Editing a minibinder against antibiotic biosynthesis monooxygenase

The target is antibiotic biosynthesis monooxygenase from Paenibacillaceae.

Target sequence: MIVHMTTFYVKPGTANDFESSFREASAILSERPGYLKHELHKCVEVEDKYIMIVQWNSFKDHMPGFTASESYLEWSILLQPFFERPPVSEHYVGIRVK

Starting binder sequence: MREKTREEHIRIGRGIERNLFLLHEALEKIDPRRPRRAVEYMRELFKKFRSGELSKEEVLRKMRRRFRRFDEEFLRILEELLDDFAQ

A model of the two together, with the target as the first chain:
Amino acid sequence: MIVHMTTFYVKPGTANDFESSFREASAILSERPGYLKHELHKCVEVEDKYIMIVQWNSFKDHMPGFTASESYLEWSILLQPFFERPPVSEHYVGIRVK
Amino acid sequence: MREKTREEHIRIGRGIERNLFLLHEALEKIDPRRPRRAVEYMRELFKKFRSGELSKEEVLRKMRRRFRRFDEEFLRILEELLDDFAQ
């Protein structure tokens, strides 16, 4: 299992529209091979800043599985119009703490 | 041919993410009233490229003809995306 965390910087004044488009885009993501779950979180301290957390069964299900797919183009069409800056992302492995 | 390392896949995927952002920005400048038309045209060309119907060179030529206001940097970014999607 791999976790992918992405920071979104959304154009001012478009946050509600971004959230609506993200809900529509969620089906594209959730239908991908190896998808496990995802969340979208809005930053409390900084306006128009979000993180998305996606869990994949394996690293390859995300890259190149999703990112090289036609589904990724559909995802991009829905969300890229809202981005003020390129999204920033990293992959994480879970560390058991209990 | 050997399989790509995890690091190579990260570099390619991040390149795709960044280049899609740059292409969307460029397409919005070319057709600010109907940016979806330009994006949908590019998407249809990518589908034909992935199916083998169009070569990389044919996609680049069609984009240059359709959107004559693209500079050479835009076309270089598009070529990089096509190379990445061929994998």

All structures and binding outcomes described here are computed predictions, not laboratory measurements.

1. Problem: Could E25R, in helix 1, cost the starting binder some of its grip on the target? Solution: No, the predicted grip tightens. Binder Glu25 has no lasting contact, whereas Arg25 hydrogen-bonds to the backbone of target Gln80. The exchange apparently brings enough benefit to outweigh placing a positive charge near target Lys11. This mutant becomes the incumbent, the best design so far and the basis for further edits.

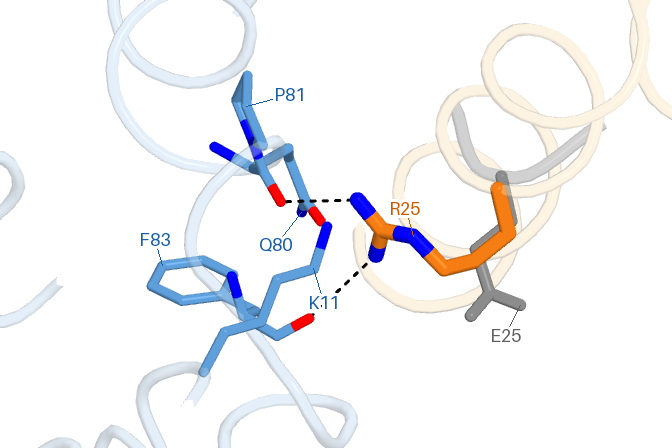
E25R is shown with the old side chain in gray, the new one in orange, and target Lys11, Gln80, Pro81 and Phe83 in blue. In every panel, a dashed line is a polar contact in that particular model; the text follows the consensus of the predictions, so the two can differ.

2. Problem: Does the mutant with R25Y and R50G gain or lose affinity? Solution: It loses a great deal of predicted affinity, and the incumbent stays. In the incumbent, Arg25 and helix 2's Arg50 hydrogen-bond to the target backbone at Gln80 and Ala68, respectively. The mutant cannot be placed reliably on the target, so its contacts offer no explanation. Glycine may destabilize the helix, but neither edit is tested alone.

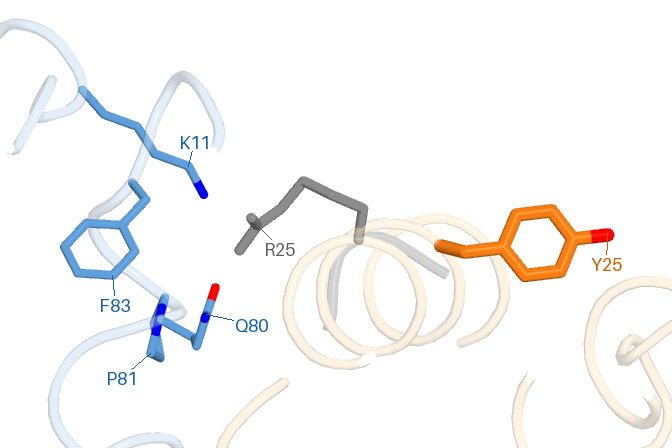
R25Y is laid onto the earlier design's pose, beside target Lys11, Gln80, Pro81 and Phe83.

3. Problem: Would the mutant with H24N and R43A bind more weakly than the incumbent, or more strongly? Solution: Probably neither; the predictions are roughly equal, and the edits are dropped. In helix 1, binder His24 rests against target Gln80 and Pro81, while the smaller Asn24 reaches only Gln80. In helix 2, alanine preserves Arg43's contact with target Ile77. Both edits could be harmless, or their effects could cancel.

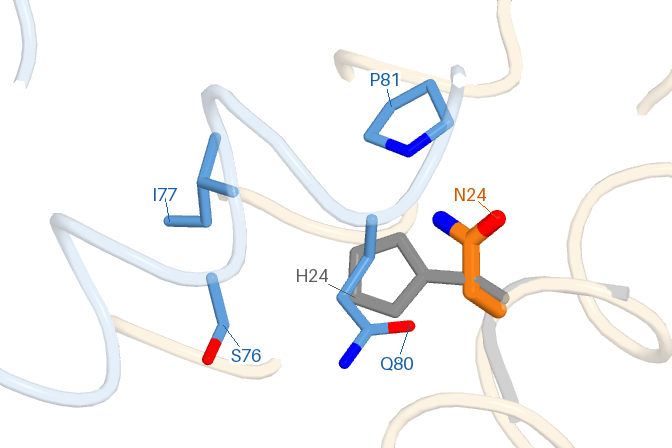
H24N is shown with target Ser76, Ile77, Gln80 and Pro81.

4. Problem: If F46I were made in helix 2, would binding suffer? Solution: No, modelled binding holds steady, and the incumbent stays. Ile46 lies against target Leu73 as Phe46 does, suggesting that this hydrophobic contact needs no aromatic ring. Elsewhere, binder Phe21 trades target Glu84 for Gln80, and binder His24 loses target Pro81.

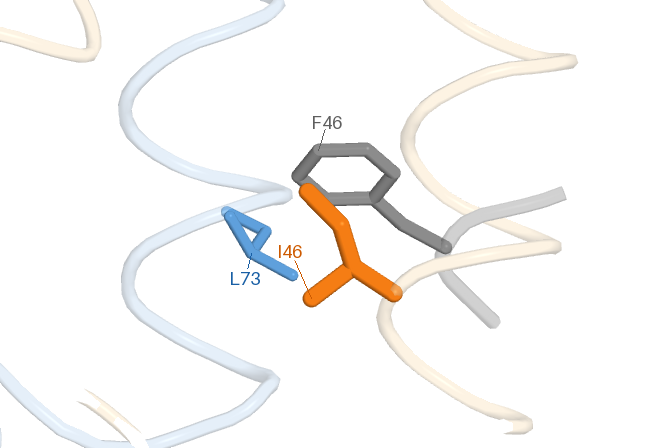
F46I is shown beside target Leu73.

5. Problem: Could H24R with K47R loosen the binder's hold? Solution: Yes, the predicted hold loosens, so neither edit is kept. Arg24 retains histidine's contacts with target Gln80 and Pro81 and adds hydrogen bonds to the backbone of Gln80 and Phe83, but it brings a positive charge close to target Lys11. In helix 2, Arg47 leans on target Glu70, which Lys47 only grazes. Repulsion from Lys11 may contribute, though the two edits cannot be separated.

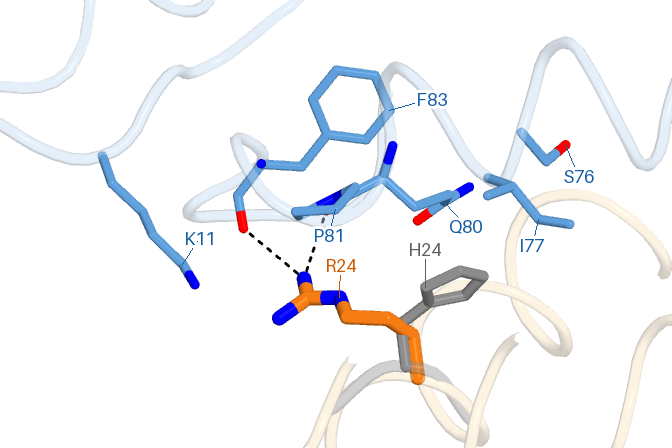
H24R is shown among target Lys11, Gln80, Pro81 and Phe83.

6. Problem: Is affinity gained or lost with V39A and R50I, both in helix 2? Solution: Predicted affinity is gained, and this mutant becomes the incumbent. Ala39 keeps valine's contact with target Ile77. Ile50 gives up arginine's hydrogen bond to the backbone of target Ala68 and settles against Glu70. Binder Glu40 and Arg43 also gain contacts with target Ile77 and Leu73, respectively. The smaller side chains may together let helix 2 seat better.

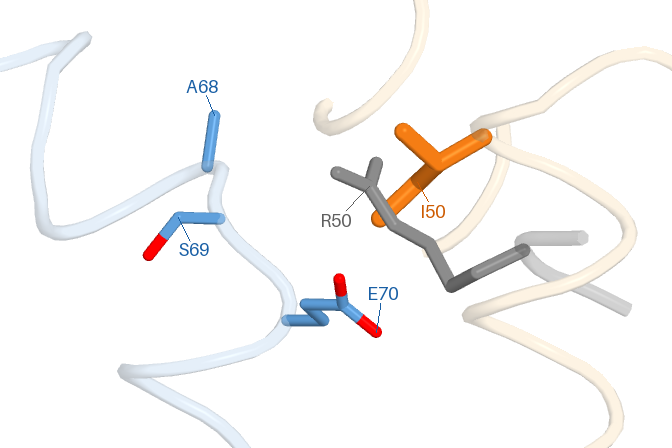
R50I is shown with target Ala68, Ser69 and Glu70.

7. Problem: Would F21Y with H24S make binding weaker or stronger than the incumbent's? Solution: Weaker, by prediction, and both edits are discarded. In helix 1, Tyr21 covers target Phe83, Arg85 and Pro86 just as Phe21 does. Binder His24 presses on target Ile77 and Gln80, whereas Ser24 merely brushes Gln80 and Pro81. The cost could come from that lost packing or from having to accommodate tyrosine's hydroxyl.

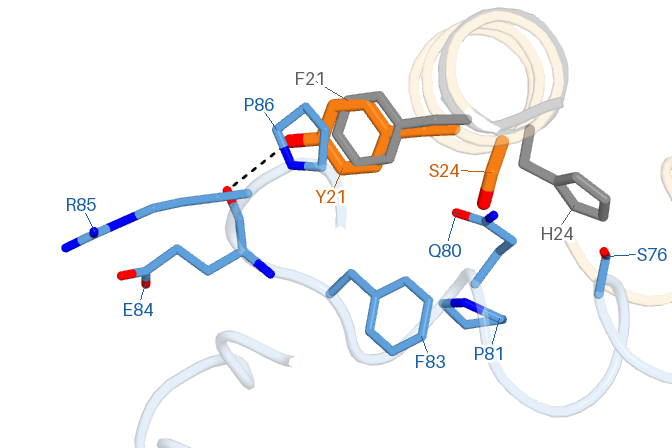
F21Y and H24S are shown with target Gln80, Pro81, Phe83, Arg85 and Pro86.

8. Problem: If H24N and K47R were made together, would binding suffer? Solution: Yes, computed binding suffers, and the incumbent stands. Asn24 keeps target Gln80 but loses Ile77, as does binder Glu40. Arg47 stays on target Glu70 and adds a salt bridge to Glu74, while binder Arg25 moves its hydrogen bond from the backbone of target Gln80 to that of Glu84. Poorer coverage of hydrophobic Ile77 may outweigh the new bridge, although neither edit is isolated.

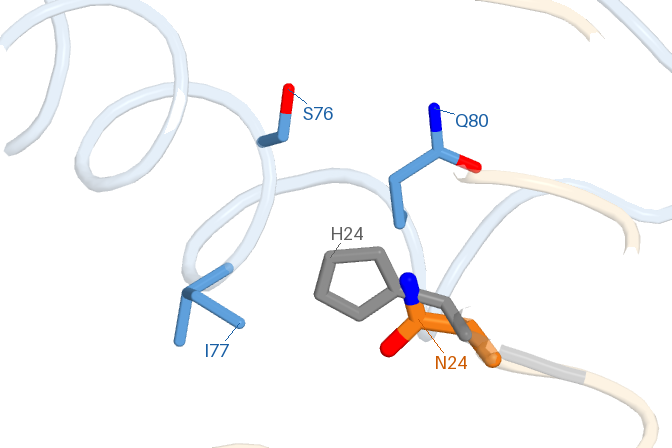
H24N is shown near target Ser76, Ile77 and Gln80.

9. Problem: Could F46I with S51R cost the binder some grip? Solution: No, the modelled grip tightens, and both edits enter the incumbent. Ile46 keeps the contact with target Leu73. Further along helix 2, Ser51 has no regular partner, but Arg51 lies against target Glu70 and forms a salt bridge with it. Binder Lys47 gains a bridge to target Glu74, and binder Arg25 shifts along the target backbone from Gln80 to Phe83 and Glu84. Since F46I alone is neutral in mutant 4, S51R is the likelier cause, plausibly by complementing this acidic patch.

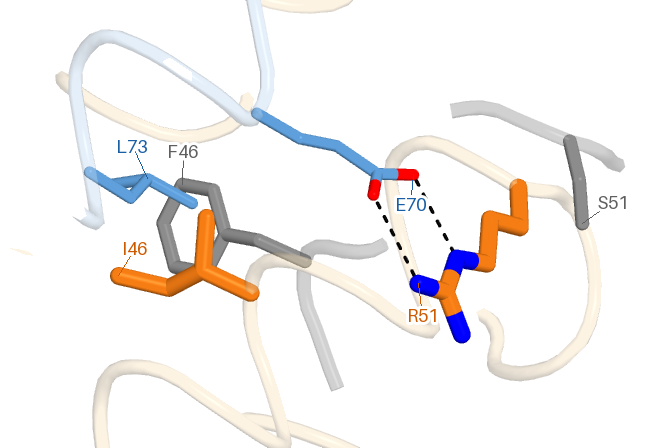
F46I and S51R are shown with target Glu70 and Leu73.

10. Problem: Does the mutant with E28G and I46V gain or lose affinity? Solution: It loses predicted affinity and is set aside. Glycine removes the salt bridge from Glu28, in helix 1, to target Lys11, while the shorter Val46 still meets target Leu73. Binder Arg25 loses its backbone hydrogen bonds, though binder Glu17 gains a bond to target Ser89. The missing bridge, a floppier helix and thinner packing are all possible causes.

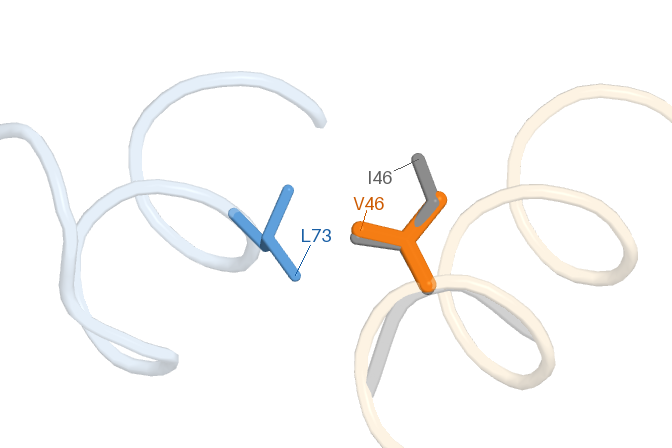
I46V is shown beside target Leu73.

11. Problem: Would the mutant with H9Y and E28Y, both in helix 1, bind more weakly or more strongly? Solution: More weakly, the prediction suggests, so the incumbent remains. Tyr9 keeps histidine's contacts with target Met63 and Pro64. Tyr28 rests on target Pro81 but cannot replace the salt bridge to Lys11. Mutant 10 shares this loss, which hints that the bridge matters, though each has a second edit.

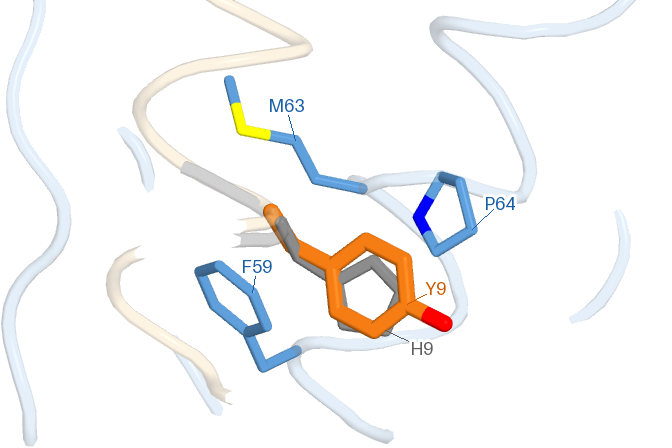
H9Y is shown with target Phe59, Met63 and Pro64.

12. Problem: If R25Q and F85M were made, would binding suffer? Solution: No, it is expected to hold steady, and the incumbent is unchanged. Gln25 lacks arginine's hydrogen bonds to the backbone of target Phe83 and Glu84, so these seem dispensable. In helix 4, Met85 takes over phenylalanine's contacts with target Ala68 and Leu73, as suits another large hydrophobic side chain.

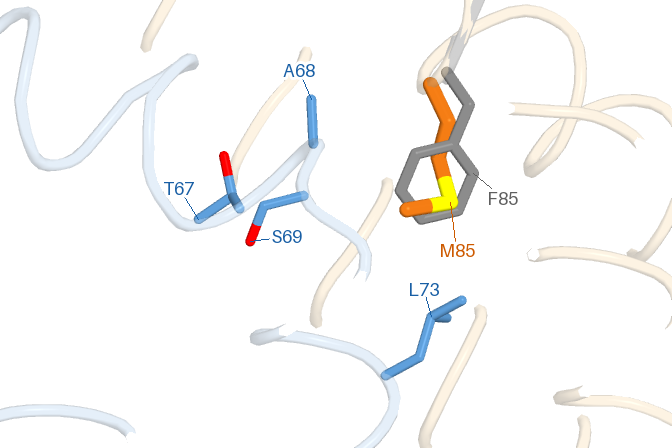
F85M is shown with target Thr67, Ala68, Ser69 and Leu73.

13. Problem: Could R14F, in helix 1, weaken the binder's grip? Solution: No, the predicted grip stays about as before, and the edit is not adopted. Arg14 hydrogen-bonds to the backbone of target Ser89, whereas Phe14 nestles against target Met63, Ser89 and His91. The added packing seems to repay the lost polar contact.

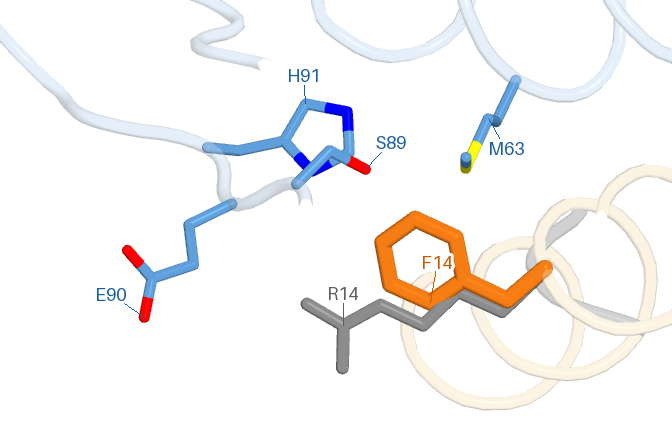
R14F is shown among target Met63, Ser89, Glu90 and His91.

14. Problem: Does the F21E mutant gain or lose affinity? Solution: Its computed affinity falls sharply, so Phe21 stays. The ring spans target Phe83, Arg85 and Pro86, while Glu21 touches only Gln80 and Pro86. Binder Arg25 also loses its bond to target Glu84, and new helix 1 contacts with target Lys60, Met63 and Thr67 do not compensate. This single edit suggests that the patch favors a nonpolar ring over a carboxylate, which is costly to remove from water.

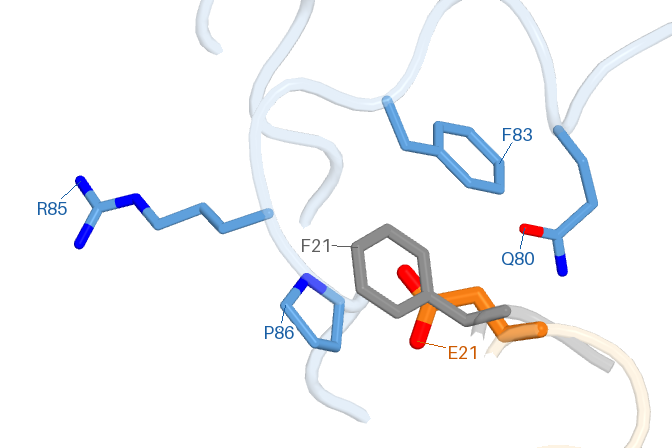
F21E is shown with target Gln80, Phe83, Arg85 and Pro86.

15. Problem: Would L20Y with I50K give weaker or stronger binding than the incumbent's? Solution: Weaker binding is predicted, and neither edit survives. In helix 1, Tyr20 keeps leucine's contacts with target Tyr72 and Leu73 and adds Ser76. Lys50 stays against target Glu70 and hydrogen-bonds to the backbone of Ala68, but binder Arg51 loses its packing against Glu70. With contacts mostly gained, the reason for the decline is unclear.

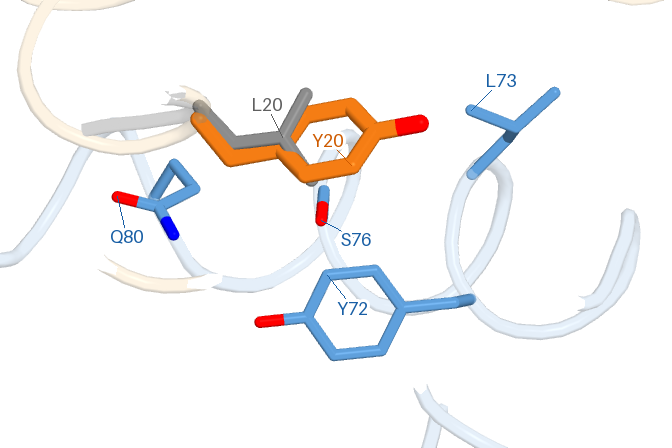
L20Y is shown with target Tyr72, Leu73, Ser76 and Gln80.

16. Problem: If R25V and K47A were made, would binding suffer? Solution: No, modelled binding is about level, and the incumbent carries on. Val25 makes none of arginine's hydrogen bonds to the target backbone. Ala47 still touches target Glu70 but forfeits lysine's salt bridge to Glu74. These polar links appear to add little, perhaps because water competes for them.

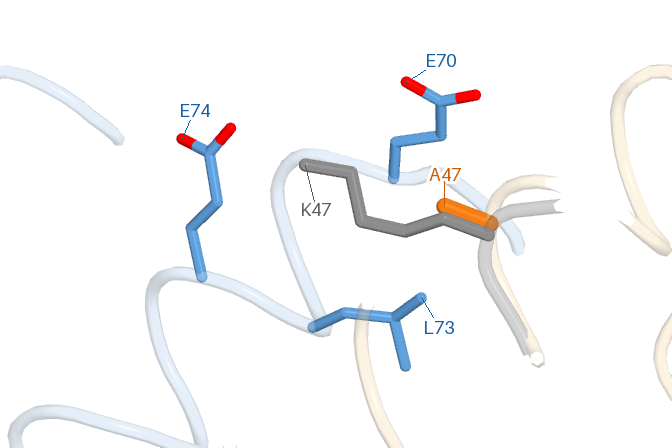
K47A is shown with target Glu70, Leu73 and Glu74.

17. Problem: Could F21Q with R51M cost the binder some of its hold? Solution: Yes, the predicted hold loosens greatly, and the mutant is dropped. Gln21 leaves target Phe83, Arg85 and Pro86 and touches only Gln80. Met51 loses arginine's packing and salt bridge with target Glu70, and the bridge from binder Lys47 to target Glu74 also disappears. Mutant 14 suggests that losing the ring could explain much of this, though both edits may contribute.

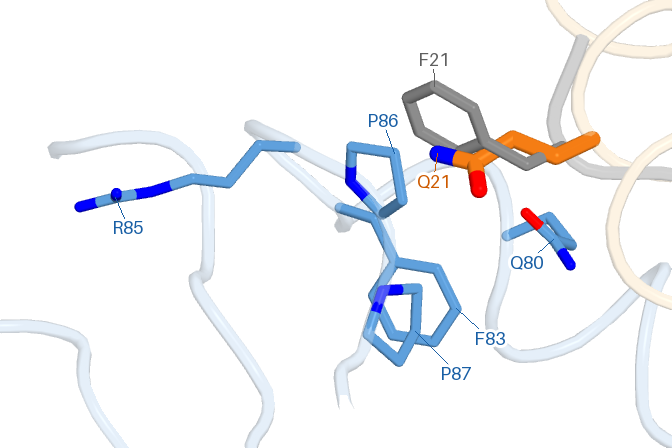
F21Q is shown with target Gln80, Phe83, Arg85, Pro86 and Pro87.

18. Problem: Is affinity gained or lost with R43A alone? Solution: Predicted affinity is gained, and the edit is kept. Arg43 contacts target Leu73, Glu74 and Ile77, with a salt bridge to Glu74, while Ala43 touches only Ile77. Binder Arg25 loses its bond to target Glu84, but binder Ile16, Glu17 and His24 gain contacts with target Thr67, Ser89 and Ile77, respectively. Removing bulk may let helix 1 settle better. In mutant 3, H24N or the different surrounding residues may mask this benefit.

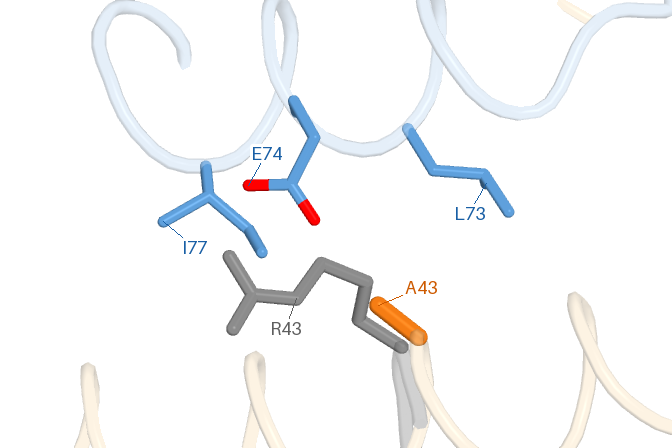
R43A is shown with target Leu73, Glu74 and Ile77.

The best design overall is mutant 18, which carries E25R, V39A, R43A, F46I, R50I and S51R. It is predicted to bind far better than the start, and its interface is modelled with confidence.

Final binder sequence: MREKTREEHIRIGRGIERNLFLLHRALEKIDPRRPRRAAEYMAELIKKFIRGELSKEEVLRKMRRRFRRFDEEFLRILEELLDDFAQ

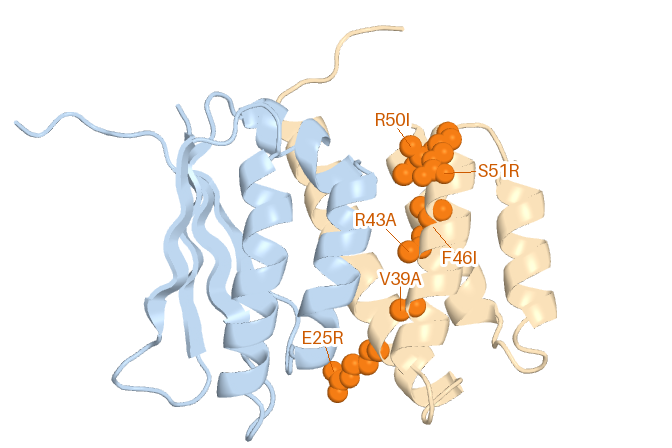
The final complex is shown with the target in pale blue, the binder in pale orange, and side chains that differ from the start as orange spheres.

The predictions favor a binder that covers the target's nonpolar patches and pairs selected charges around them. The clearest preference is for phenylalanine at binder position 21, lying across target Phe83 to Pro86. Along the same helix, they favor keeping Leu20 against target Tyr72 and Leu73, His24 against target Ile77 and Gln80, and Glu28 opposite target Lys11, although that evidence comes from paired edits. Binder position 25 does better with arginine than glutamate, yet glutamine and valine appear tolerated, so avoiding the acid may be what counts. Position 14 accepts arginine or phenylalanine.

On helix 2, the predictions favor small side chains near target Ile77, with alanine at 43 and possibly at 39. They also support isoleucine at 50 and a positively charged arginine at 51, both facing target Glu70, though each arrives with another edit. Target Leu73 accepts several hydrophobic partners, including phenylalanine or isoleucine at binder position 46 and phenylalanine or methionine at 85.

Above all, the predictions disfavor replacing the binder's Phe21 ring with a charged or polar side chain. More tentatively, they argue against glycine in the interface helices and against giving up His24 or Glu28. Extra contacts alone are a poor guide, since a mutant can add a salt bridge and lose predicted affinity, or shed one and gain it.